# Antibody Mutations Against an Asp23/Gls24 Family Protein

The target is an Asp23/Gls24 family envelope stress response protein from Lachnospiraceae.

Target sequence: MAENTFTVEEGVTVTDEVMAAIAGLAASDVEGISYIGNGLTRENISHAGASKLSKGIHIIREEDGSITVRLAVVLKYGYEVPKVCHEIQEKVKTNVTNMTGIQVKEVDIRIASVEVNSTGEQA

Starting antibody, heavy chain (HC) and light chain (LC), each numbered sequentially: VH: EVQLVESGGGLVQPGGSLRLSCAASGYTFDAYTMNWVRQAPGKGLEWVGDIESDTSWRNYNQNFKDRFTISRDKSKNTAYLQMNSLRAEDTAVYYCARAEFLDSGEGVLLYWGQGTLVTVSS VL: DIQMTQSPSSLSASVGDRVTITCRASESVSDDGDTDLNWFQQKPGKAPKLLIYSASSLQSGVPSRFSGSGSGTDFTLTISSLQPEDFATYYCHQDYSSEWAFGQGTKVEIK

In silico complex, binder last:
């Protein structure tokens, strides 16, 4: 049992690190996220090394061959938390499955904080 | 501002145990990995290990993994280093340090505490 | 793990001198344009301070007289014109592997 690889098709495997990178990119693109754990943002995540991403986005293997993705987020103030989290979950599930064929059983989101938007401006 | 304050250092006999604390403030504690780094007197820096924002995940320098345990308590914004079976060569200043991803995508040890001294002596 | 070796272990220099410190990794710390080699400055009784990350990128607030270069296994920190506040110990650090490591340090002393 290869704990850090998944077979996506004959002769093709994907590591936990690649799965974490796909999940992080998907999550970071959701409106309402300030950053993912350790200060990962949409702007910096594409330059982050896979080994460093694995210290903030975790891939958990399920018995049936699916995965659970765990990540911490800091959200922007003024967004409806259940809606933002649902959107993160759907984007992560969709992008991981579309790119790898691996099923995502669950996306566990821990909201570490809600960040006040810098000015508090409202129209 | 980010502040890290270590405490719990002191004199301990060889074979003893000691628990160090790192109190964090000025940032969202639960969103960041915390590191421990030590420095023996007159010697260089040595990475001890870390505990990630998901407390299930810890990484250790192989030299310490059977004697040292890193933990944290998010309700107190505090990370801990439990040191067991202490030896004279464990005498050092112990720092906690927080990594952060920079705009370039690099994760670096950007914020450091002032350190706490552990002396292991009979 | 990846062993980091600095040279020299210490040096004496005067204000205004150009200082060069080298760091060698036992294995490459570069991967596809991503170089995980950092430089820290430490003054007596103080915590280390980040100077250079990614081998050559200057941290915010660090004077431009500091520069870094290198790739793969061989790296250099240069101080172009040494100032009184630069007398310190300098460490290279790799964060390429999951088990991070520092070099043994280079102490820069006033002549």
């Amino acid at each position: 049992m290869a704990e850090n690889t998944f077979t996506v098709e004959e002769g093709v495997t994907v590591t936990d690190e690649v799965m974490a990178a796909i999940a992080g990119l998907a999550a970071s693109d959701v409106e309402g996220i300030s950053y993912i754990g350790n200060g990962l943002t949409r702007e910096n995540i594409s330059h982050a090394g896979a080994s460093k991403l694995s210290k903030g986005i975790h891939i958990i293997r399920e018995e049936d061959g699916s995965i659970t993705v765990r990540l911490a987020v800091v959200l922007k103030y003024g967004y409806e938390v259940p809606k933002v989290c649902h959107e993160i979950q759907e984007k992560v599930k969709t992008n991981v499955t579309n790119m790898t064929g691996i099923q995502v059983k669950e996306v566990d989101i821990r909201i570490a904080s809600v960040e006040v938007n810098s000015t508090g401006e409202q129209a | 501002e980010v502040q890290l304050v270590e405490s719990g250092g002191g004199l301990v006999q060889p074979g003893g145990s000691l628990r160090l604390s790192c109190a964090a403030s000025g940032y969202t504690f639960d969103a960041y990995t915390m590191n421990w780094v030590r420095q023996a007197p007159g010697k260089g820096l040595e990475w001890v290990g870390d505990i990630e924002s998901d407390t299930s995940w810890r990484n250790y320098n192989q030299n310490f993994k059977d004697r040292f345990t890193i933990s944290r308590d998010k309700s107190k914004n505090t990370a801990y280093l439990q040191m067991n079976s202490l030896r004279a060569e464990d005498t050092a200043v112990y720092y906690c340090a927080r990594a952060e991803f920079l705009d370039s995508g690099e994760g670096v040890l950007l914020y450091w505490g002032q350190g706490t001294l552990v002396t292991v002596s009979s | 793990d990846i062993q980091m070796t600095q040279s020299p272990s210490s040096l004496s220099a005067s204000v205004g001198d150009r200082v060069t410190i080298t760091c060698r990794a036992s294995e490459s710390v570069s991967d596809d344009g991503d170089t995980d080699l950092n430089w820290f400055q430490q003054k007596p009784g103080k915590a280390p301070k980040l100077l250079i990350y990614s081998a050559s990128s200057l941290q915010s607030g660090v004077p431009s007289r500091f520069s870094g270069s290198g790739s793969g296994t061989d790296f250099t920190l240069t101080i172009s014109s040494l100032q009184p506040e630069d007398f310190a110990t300098y460490y290279c650090h790799q964060d390429y592997s999951s088990e991070w490591a520092f070099g043994q340090g280079t102490k820069v002393e006033i002549k």

Every structure and binding effect described here is computed, not measured in an experiment.

## HC Asp30→Gly + Tyr32→Phe + Ser56→Asp + Gly107→Ala

Against the baseline, HC Asp30→Gly + HC Tyr32→Phe + HC Ser56→Asp + HC Gly107→Ala likely loses on binding, by a wide margin. In CDR-H1 of the baseline, Asp30 forms a salt bridge with target Arg110, and Tyr32 packs against target Tyr35, Asn38 and Gly39. The variant has no reliable predicted placement. Glycine cannot supply Asp30's charge, which may contribute, but the four mutations are not separated. The baseline stays.

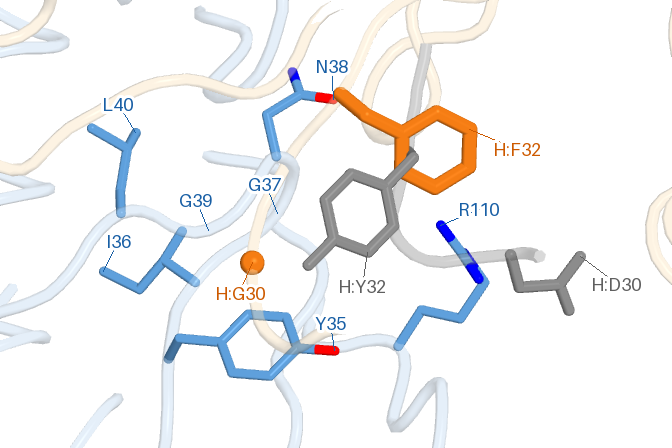
HC Asp30→Gly and Tyr32→Phe, old side chains gray and new ones orange, modelled onto the earlier pose near target Asn38 and Arg110 in blue. Here and below, any dashes link polar atoms that lie close in one sampled model; only those that persist from model to model count as bonds in the text.

## HC Thr55→Asp + Asp103→Pro

HC Thr55→Asp + HC Asp103→Pro, compared with the baseline, is predicted to enhance affinity for the target. Position 55, in CDR-H2, has no steady target contact before or after. Position 103, in CDR-H3, stays at the edge of target Asn44. Elsewhere, HC Asp30 even loses its salt bridge with target Arg110, so the contacts do not explain the gain. Both mutations carry forward into a new baseline.

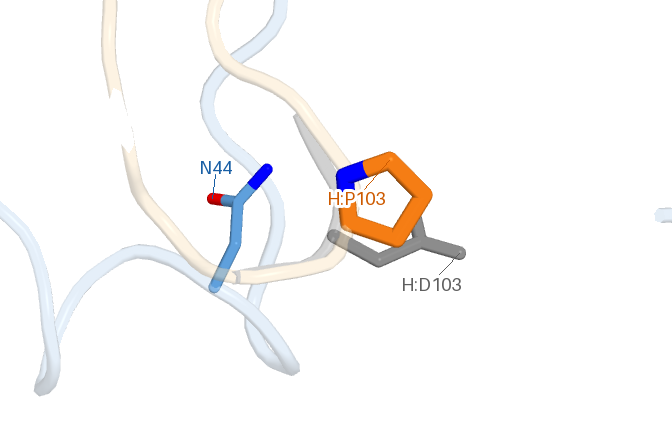
HC Asp103→Pro beside target Asn44.

## HC Asp50→Tyr + Glu52→Arg

HC Asp50→Tyr + HC Glu52→Arg, when compared with the baseline, produces much looser predicted binding. Both positions sit in CDR-H2 over a target helix. Asp50 forms a salt bridge with target Lys55, while Glu52 packs on Lys55 and hydrogen-bonds to target His58. The variant removes two negative charges and adds a positive one near a lysine, a likely source of repulsion. No dependable pose remains, and the baseline is kept.

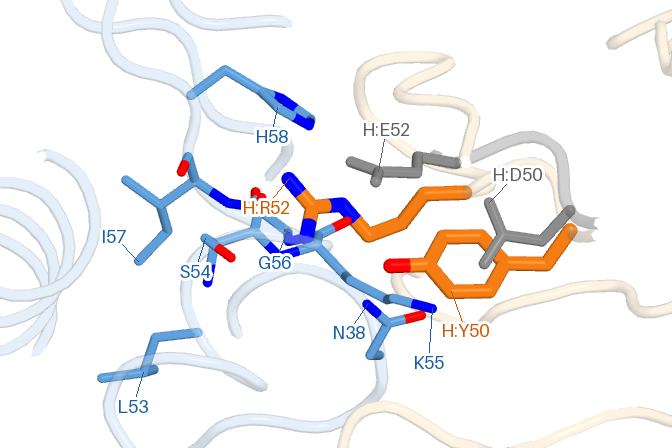
HC Asp50→Tyr and Glu52→Arg modelled onto the earlier pose, near target Lys55 and His58.

## HC Ala31→Asn + Trp57→Leu + Glu106→Tyr + LC Ser98→Tyr

The HC Ala31→Asn + HC Trp57→Leu + HC Glu106→Tyr + LC Ser98→Tyr variant is predicted to engage the target far less strongly than the baseline does. Before the change, Ala31 pairs backbone to backbone with target Asn38, Trp57 packs on target His58 and Ile60, Glu106 forms a salt bridge with target Lys52, and LC Ser98 makes a backbone hydrogen bond to Lys55. Losing Trp57's broad ring and Glu106's charge plausibly hurts, though no single mutation can be blamed. The baseline stands.

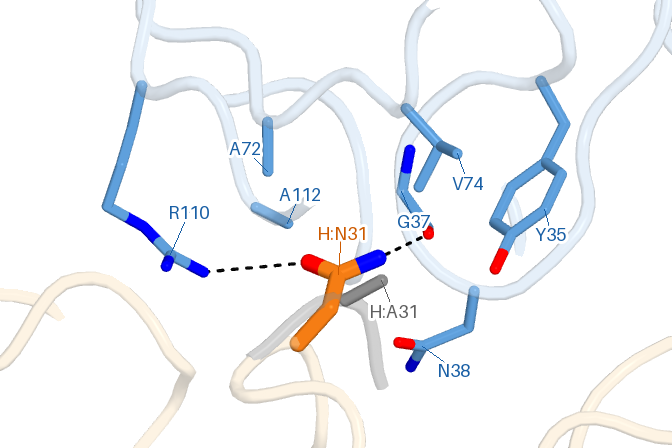
HC Ala31→Asn near target Asn38 and Ala112.

## HC Thr28→Gln + Phe101→His + Leu102→Ile + LC Asp95→Thr

Against the baseline, HC Thr28→Gln + HC Phe101→His + HC Leu102→Ile + LC Asp95→Thr likely loses on binding, and heavily. Phe101, in CDR-H3, packs on target Asn38, Leu40, Ala48 and Lys52. LC Asp95 forms a salt bridge with Lys52, Thr28 packs on target Ala112 and Ser113, and Leu102 makes a backbone hydrogen bond to Asn44. Histidine is more polar than phenylalanine, and threonine lacks aspartate's charge; either may matter. The model cannot settle on a pose, so nothing is carried forward.

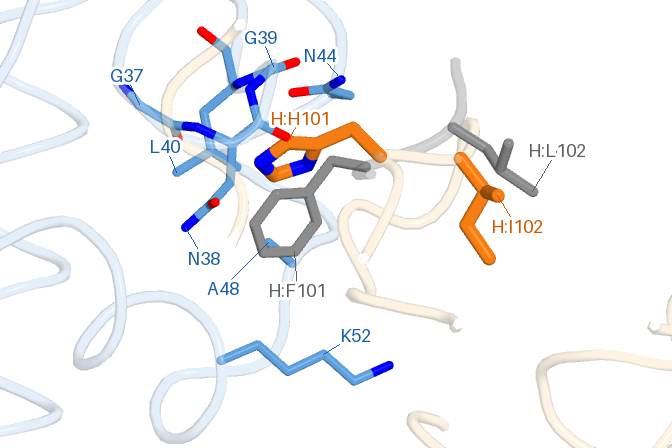
HC Phe101→His and Leu102→Ile modelled onto the earlier pose, near target Leu40, Asn44 and Lys52.

## HC Glu52→Asp + Gly107→Glu

HC Glu52→Asp + HC Gly107→Glu, compared with the baseline, is predicted to reduce affinity for the target. This time the pose survives. The shorter Asp52 keeps a hydrogen bond to target His58 and gains one to Asn38, but no longer packs on Lys55. Glu107 gains salt bridges with Lys52 and Lys55, while HC Tyr32 loses its packing on Tyr35 and Asn38. The new charge pairs apparently do not repay the lost packing. The baseline remains.

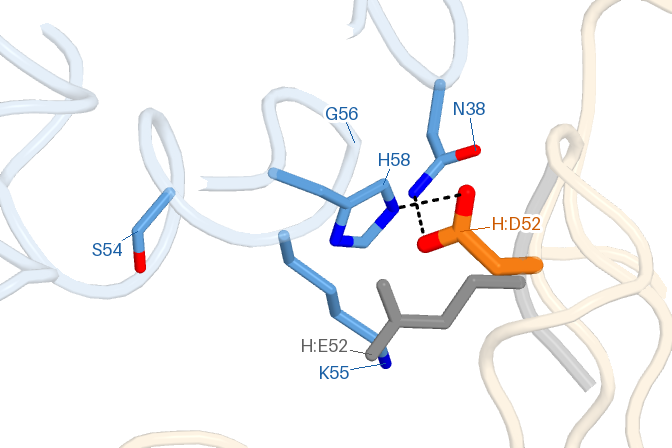
HC Glu52→Asp near target Asn38, Lys55 and His58.

## HC Tyr32→Asn + Phe101→Gln + LC Ser98→Gln + Trp100→Gln

HC Tyr32→Asn + HC Phe101→Gln + LC Ser98→Gln + LC Trp100→Gln, when compared with the baseline, produces far looser predicted binding. Tyr32 and Phe101 both pack around target Asn38, and the variant swaps their rings for polar amides. LC Ser98 offers a backbone hydrogen bond to Lys55, with LC Trp100 only grazing that lysine. Losing two aromatic contacts is a reasonable explanation for the missing pose, but not a proven one. The baseline is unchanged.

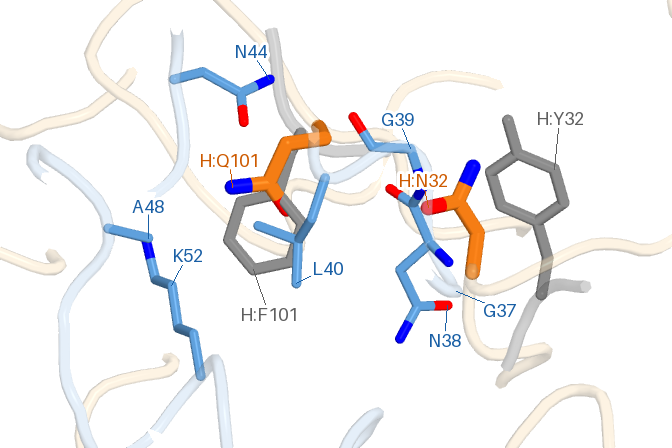
HC Tyr32→Asn and Phe101→Gln modelled onto the earlier pose, near target Asn38, Leu40 and Lys52.

## HC Asp30→Trp + Trp57→Val + Glu100→Thr + Ser104→Gly

The HC Asp30→Trp + HC Trp57→Val + HC Glu100→Thr + HC Ser104→Gly variant is predicted to engage the target far less strongly than the baseline does. Asp30 makes a backbone hydrogen bond to target Arg110 and packs on Ala112; Trp57 packs on His58 and Ile60. Glu100 and Ser104 have only marginal contact, with Asn38 and His47. Valine offers much less surface than tryptophan, a possible factor among several. No trustworthy placement emerges, and the baseline holds.

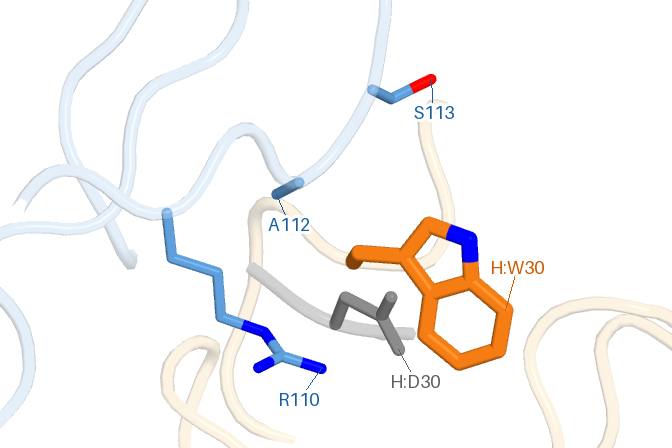
HC Asp30→Trp near target Arg110, Ala112 and Ser113.

## HC Asp54→Val + LC Trp100→Ser

Against the baseline, HC Asp54→Val + LC Trp100→Ser likely loses on binding, again by a large margin. Asp54, in CDR-H2, forms a salt bridge with target Arg70, which sits on a strand. LC Trp100 merely skirts Lys55. Valine has no charge to offer the arginine, so losing that pairing is the likelier cause, though the two mutations are untested apart. The baseline continues.

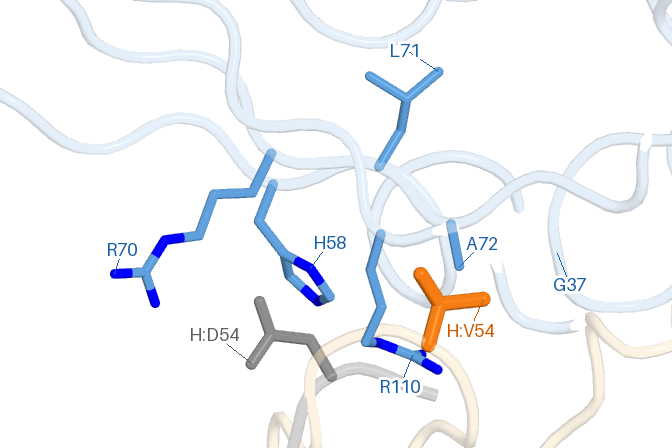
HC Asp54→Val modelled onto the earlier pose, near target His58 and Arg70.

## HC Thr33→Glu + Phe101→Glu

HC Thr33→Glu + HC Phe101→Glu, compared with the baseline, is predicted to reduce affinity for the target greatly. Thr33 hydrogen-bonds to target Asn38 through both backbone and side chain, while Phe101 packs across Asn38, Leu40, Ala48 and Lys52. Glu101 could attract Lys52, but it lacks an aromatic ring to cover the neighboring residues. That may be why the pose is lost. The baseline stays in place.

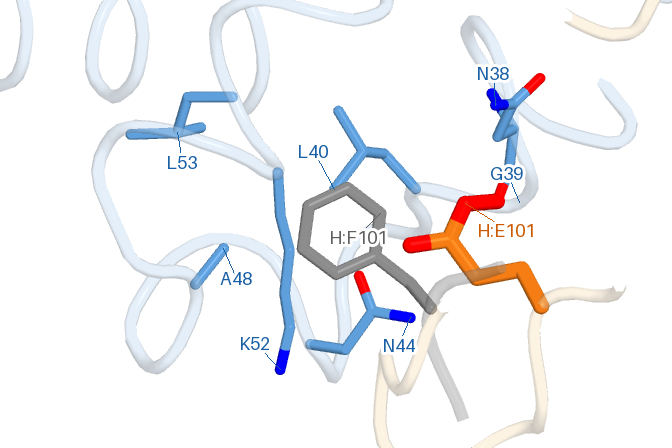
HC Phe101→Glu near target Asn38, Leu40, Ala48 and Lys52.

## HC Ser53→Ala + Phe101→Lys + Ser104→Asn + LC Asp34→Thr

HC Ser53→Ala + HC Phe101→Lys + HC Ser104→Asn + LC Asp34→Thr, when compared with the baseline, produces much looser predicted binding. Phe101's ring gives way to a positive charge near target Lys52, an unfavorable pairing by charge. Ser53 makes a backbone hydrogen bond to Arg110; Ser104 and LC Asp34 only brush His47. The bundle leaves no convincing pose, and the baseline persists.

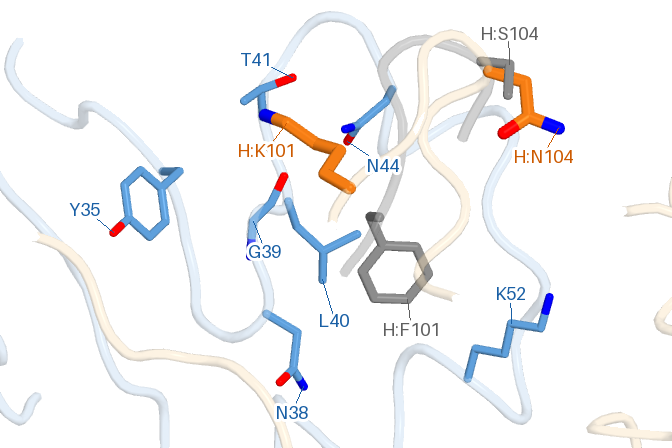
HC Phe101→Lys and Ser104→Asn modelled onto the earlier pose, near target Leu40, Asn44 and Lys52.

## HC Thr33→Glu + Phe101→Tyr + Leu102→Glu + Gly107→Leu

The HC Thr33→Glu + HC Phe101→Tyr + HC Leu102→Glu + HC Gly107→Leu variant is predicted to engage the target more strongly than the baseline does. Tyr101 keeps the aromatic packing on Asn38, Leu40 and Lys52, and its side chain adds hydrogen bonds to the backbone of Lys52 and Gly56. Leu107 packs on Asn38 and Lys55. Glu33 retains the backbone hydrogen bond to Asn38, whereas Glu102 loses Leu102's bond to Asn44. A ring that also carries a polar group plausibly helps, but credit is shared. All four mutations join the baseline.

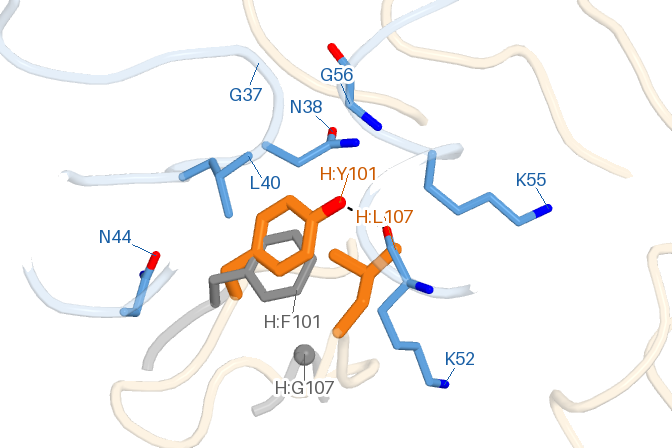
HC Phe101→Tyr and Gly107→Leu near target Asn38, Lys52, Lys55 and Gly56.

## HC Ala31→Val + Glu33→Phe + Pro103→Ile + Ser104→Gly

Against the baseline, HC Ala31→Val + HC Glu33→Phe + HC Pro103→Ile + HC Ser104→Gly likely loses on binding, and badly. Ala31 and Glu33 both make backbone hydrogen bonds to target Asn38, and Glu33 also packs there. Pro103 and Ser104 lie at the fringe near His47. The added bulk at 31 and 33 may disturb this close contact, but the model gives no clear pose to check. The baseline is retained.

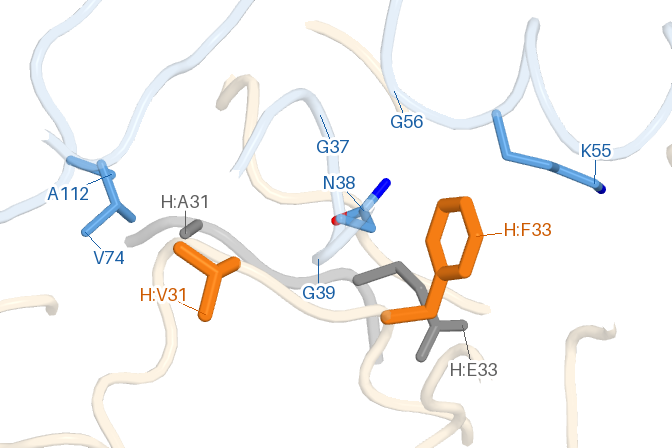
HC Ala31→Val and Glu33→Phe near target Asn38 and Ala112.

## HC Thr28→Arg + Tyr32→Gln + Ser53→Asn + Gly105→Arg

HC Thr28→Arg + HC Tyr32→Gln + HC Ser53→Asn + HC Gly105→Arg, compared with the baseline, is predicted to reduce affinity for the target sharply. Thr28 packs on Val74, Ala112 and Ser113, Tyr32 on Tyr35, Asn38 and Gly39. Ser53 makes a backbone hydrogen bond to Arg110, and Gly105 sits near Lys52. Glutamine gives up Tyr32's ring, and Arg105 brings positive charge toward a lysine; both are plausible faults. The baseline survives.

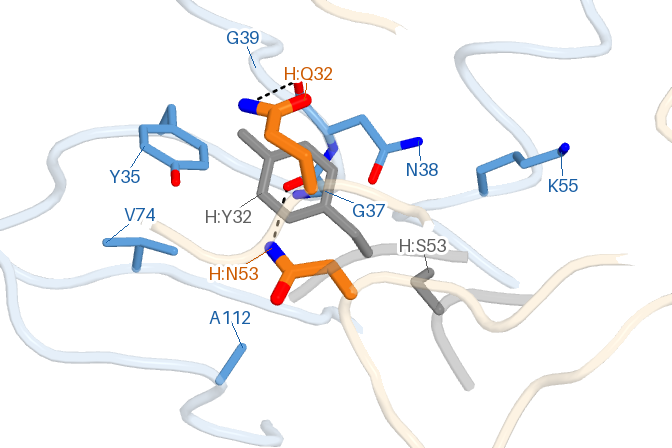
HC Tyr32→Gln and Ser53→Asn near target Tyr35, Asn38 and Lys55.

## HC Ser56→Asp + Ala99→Gly + LC Ser98→Asn + Trp100→Glu

HC Ser56→Asp + HC Ala99→Gly + LC Ser98→Asn + LC Trp100→Glu, when compared with the baseline, produces tighter predicted binding. Ser56 only grazes target Arg70, whereas Asp56 forms a salt bridge with it, the clearest local reason for a gain. LC Asn98 comes near Lys52 and Lys55; HC Gly99 and LC Glu100 have no steady contact. HC Gly105 also gains a backbone pairing with Ser51, although LC Asp36 loses its salt bridge with Lys52. All four mutations enter the baseline.

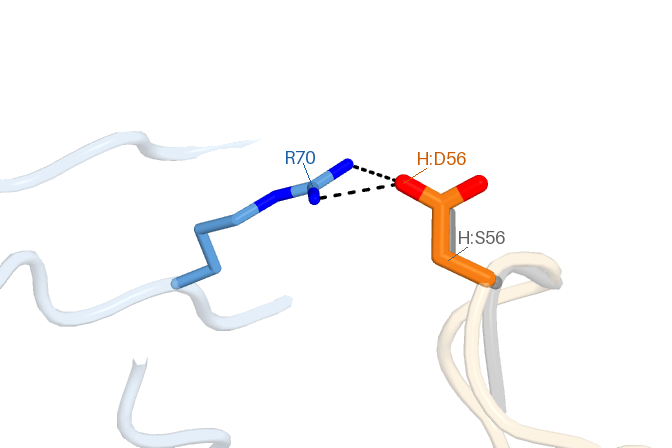
HC Ser56→Asp beside target Arg70.

## HC Tyr32→Ser + Asp54→Tyr + Glu100→Tyr + Ser104→Gly

The HC Tyr32→Ser + HC Asp54→Tyr + HC Glu100→Tyr + HC Ser104→Gly variant is predicted to engage the target far less strongly than the baseline does. Serine is too small to replace Tyr32's packing around Asn38, and Tyr54 lacks the charge that pairs Asp54 with Arg70. Ser104 makes a backbone hydrogen bond to His47, while Glu100 stays marginal. The first two losses are the likelier causes. The baseline is not altered.

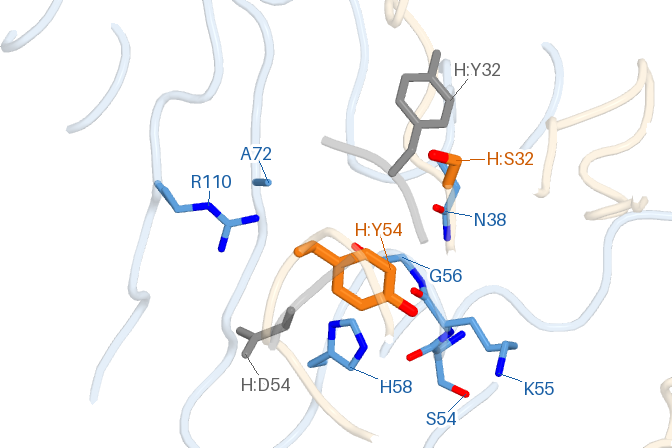
HC Tyr32→Ser and Asp54→Tyr modelled onto the earlier pose, near target Asn38 and His58.

## HC Asp54→Lys + Ser104→Asp + Gly105→Asp + LC Tyr96→Trp

Against the baseline, HC Asp54→Lys + HC Ser104→Asp + HC Gly105→Asp + LC Tyr96→Trp likely loses on binding, by a large margin. Lys54 would set a positive charge near Arg70 where a negative one had paired with it, so repulsion is a fair inference. Ser104 and Gly105 make backbone hydrogen bonds to His47 and Ser51; LC Tyr96 only skims Lys52. With no firm pose, the separate effects stay unknown, and the baseline is final.

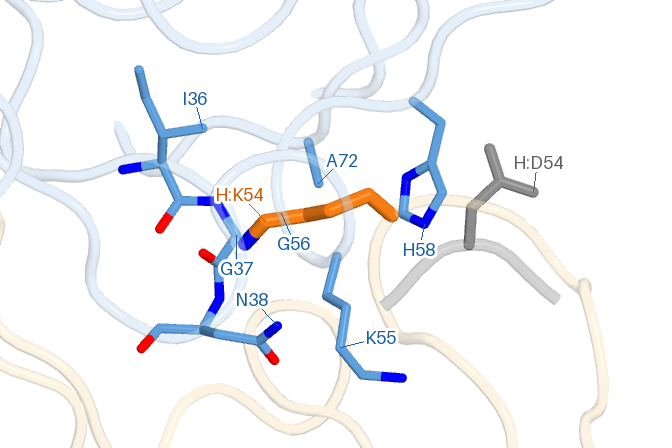
HC Asp54→Lys modelled onto the earlier pose, near target Lys55 and His58.

## The overall best design

The best design is the variant that introduces HC Asp56, carrying every mutation adopted before it. It is predicted to bind far better than the starting antibody.

Final antibody, HC and LC: VH: EVQLVESGGGLVQPGGSLRLSCAASGYTFDAYEMNWVRQAPGKGLEWVGDIESDDDWRNYNQNFKDRFTISRDKSKNTAYLQMNSLRAEDTAVYYCARGEYEPSGELVLLYWGQGTLVTVSS VL: DIQMTQSPSSLSASVGDRVTITCRASESVSDDGDTDLNWFQQKPGKAPKLLIYSASSLQSGVPSRFSGSGSGTDFTLTISSLQPEDFATYYCHQDYSNEEAFGQGTKVEIK

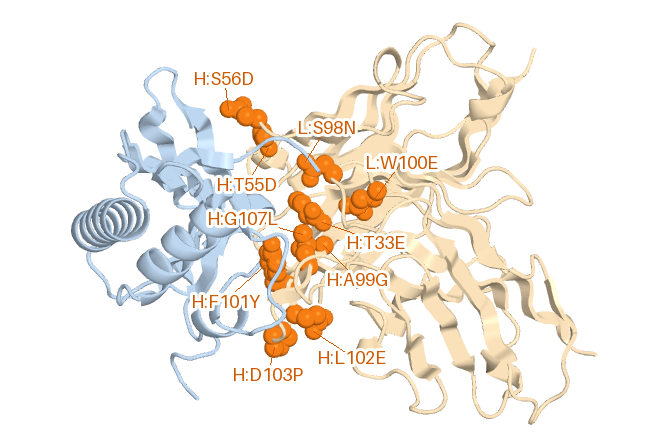
The whole final complex, target pale blue and binder pale orange, with side chains that differ from the start as orange spheres.

## What this target wants from a binder

The predictions favor negative charge in CDR-H2, facing the target's basic residues. HC Asp50 and Glu52 pair with Lys55, and Asp54 and Asp56 with Arg70. In CDR-H1, Asp30 pairs with Arg110. Positive charge at 52 or 54 appears only in variants that fare much worse, as does neutral replacement at 30, 50 or 54.

Around target Asn38, they favor aromatic rings: Tyr at HC 32, and Phe or, in the best design, Tyr at HC 101. Histidine, glutamine, glutamate and lysine at 101 all appear in failing combinations, as does every replacement of Tyr32, even phenylalanine. HC Trp57 is best left alone, and Leu107 suits its place against Asn38 and Lys55.

Context matters. HC Glu33 appears in both a failing and an improved variant, as does Asp56, so neither failure condemns the residue. Changes at HC 104 and 105 accompany only large losses, but always alongside other mutations; caution there is sensible, not established.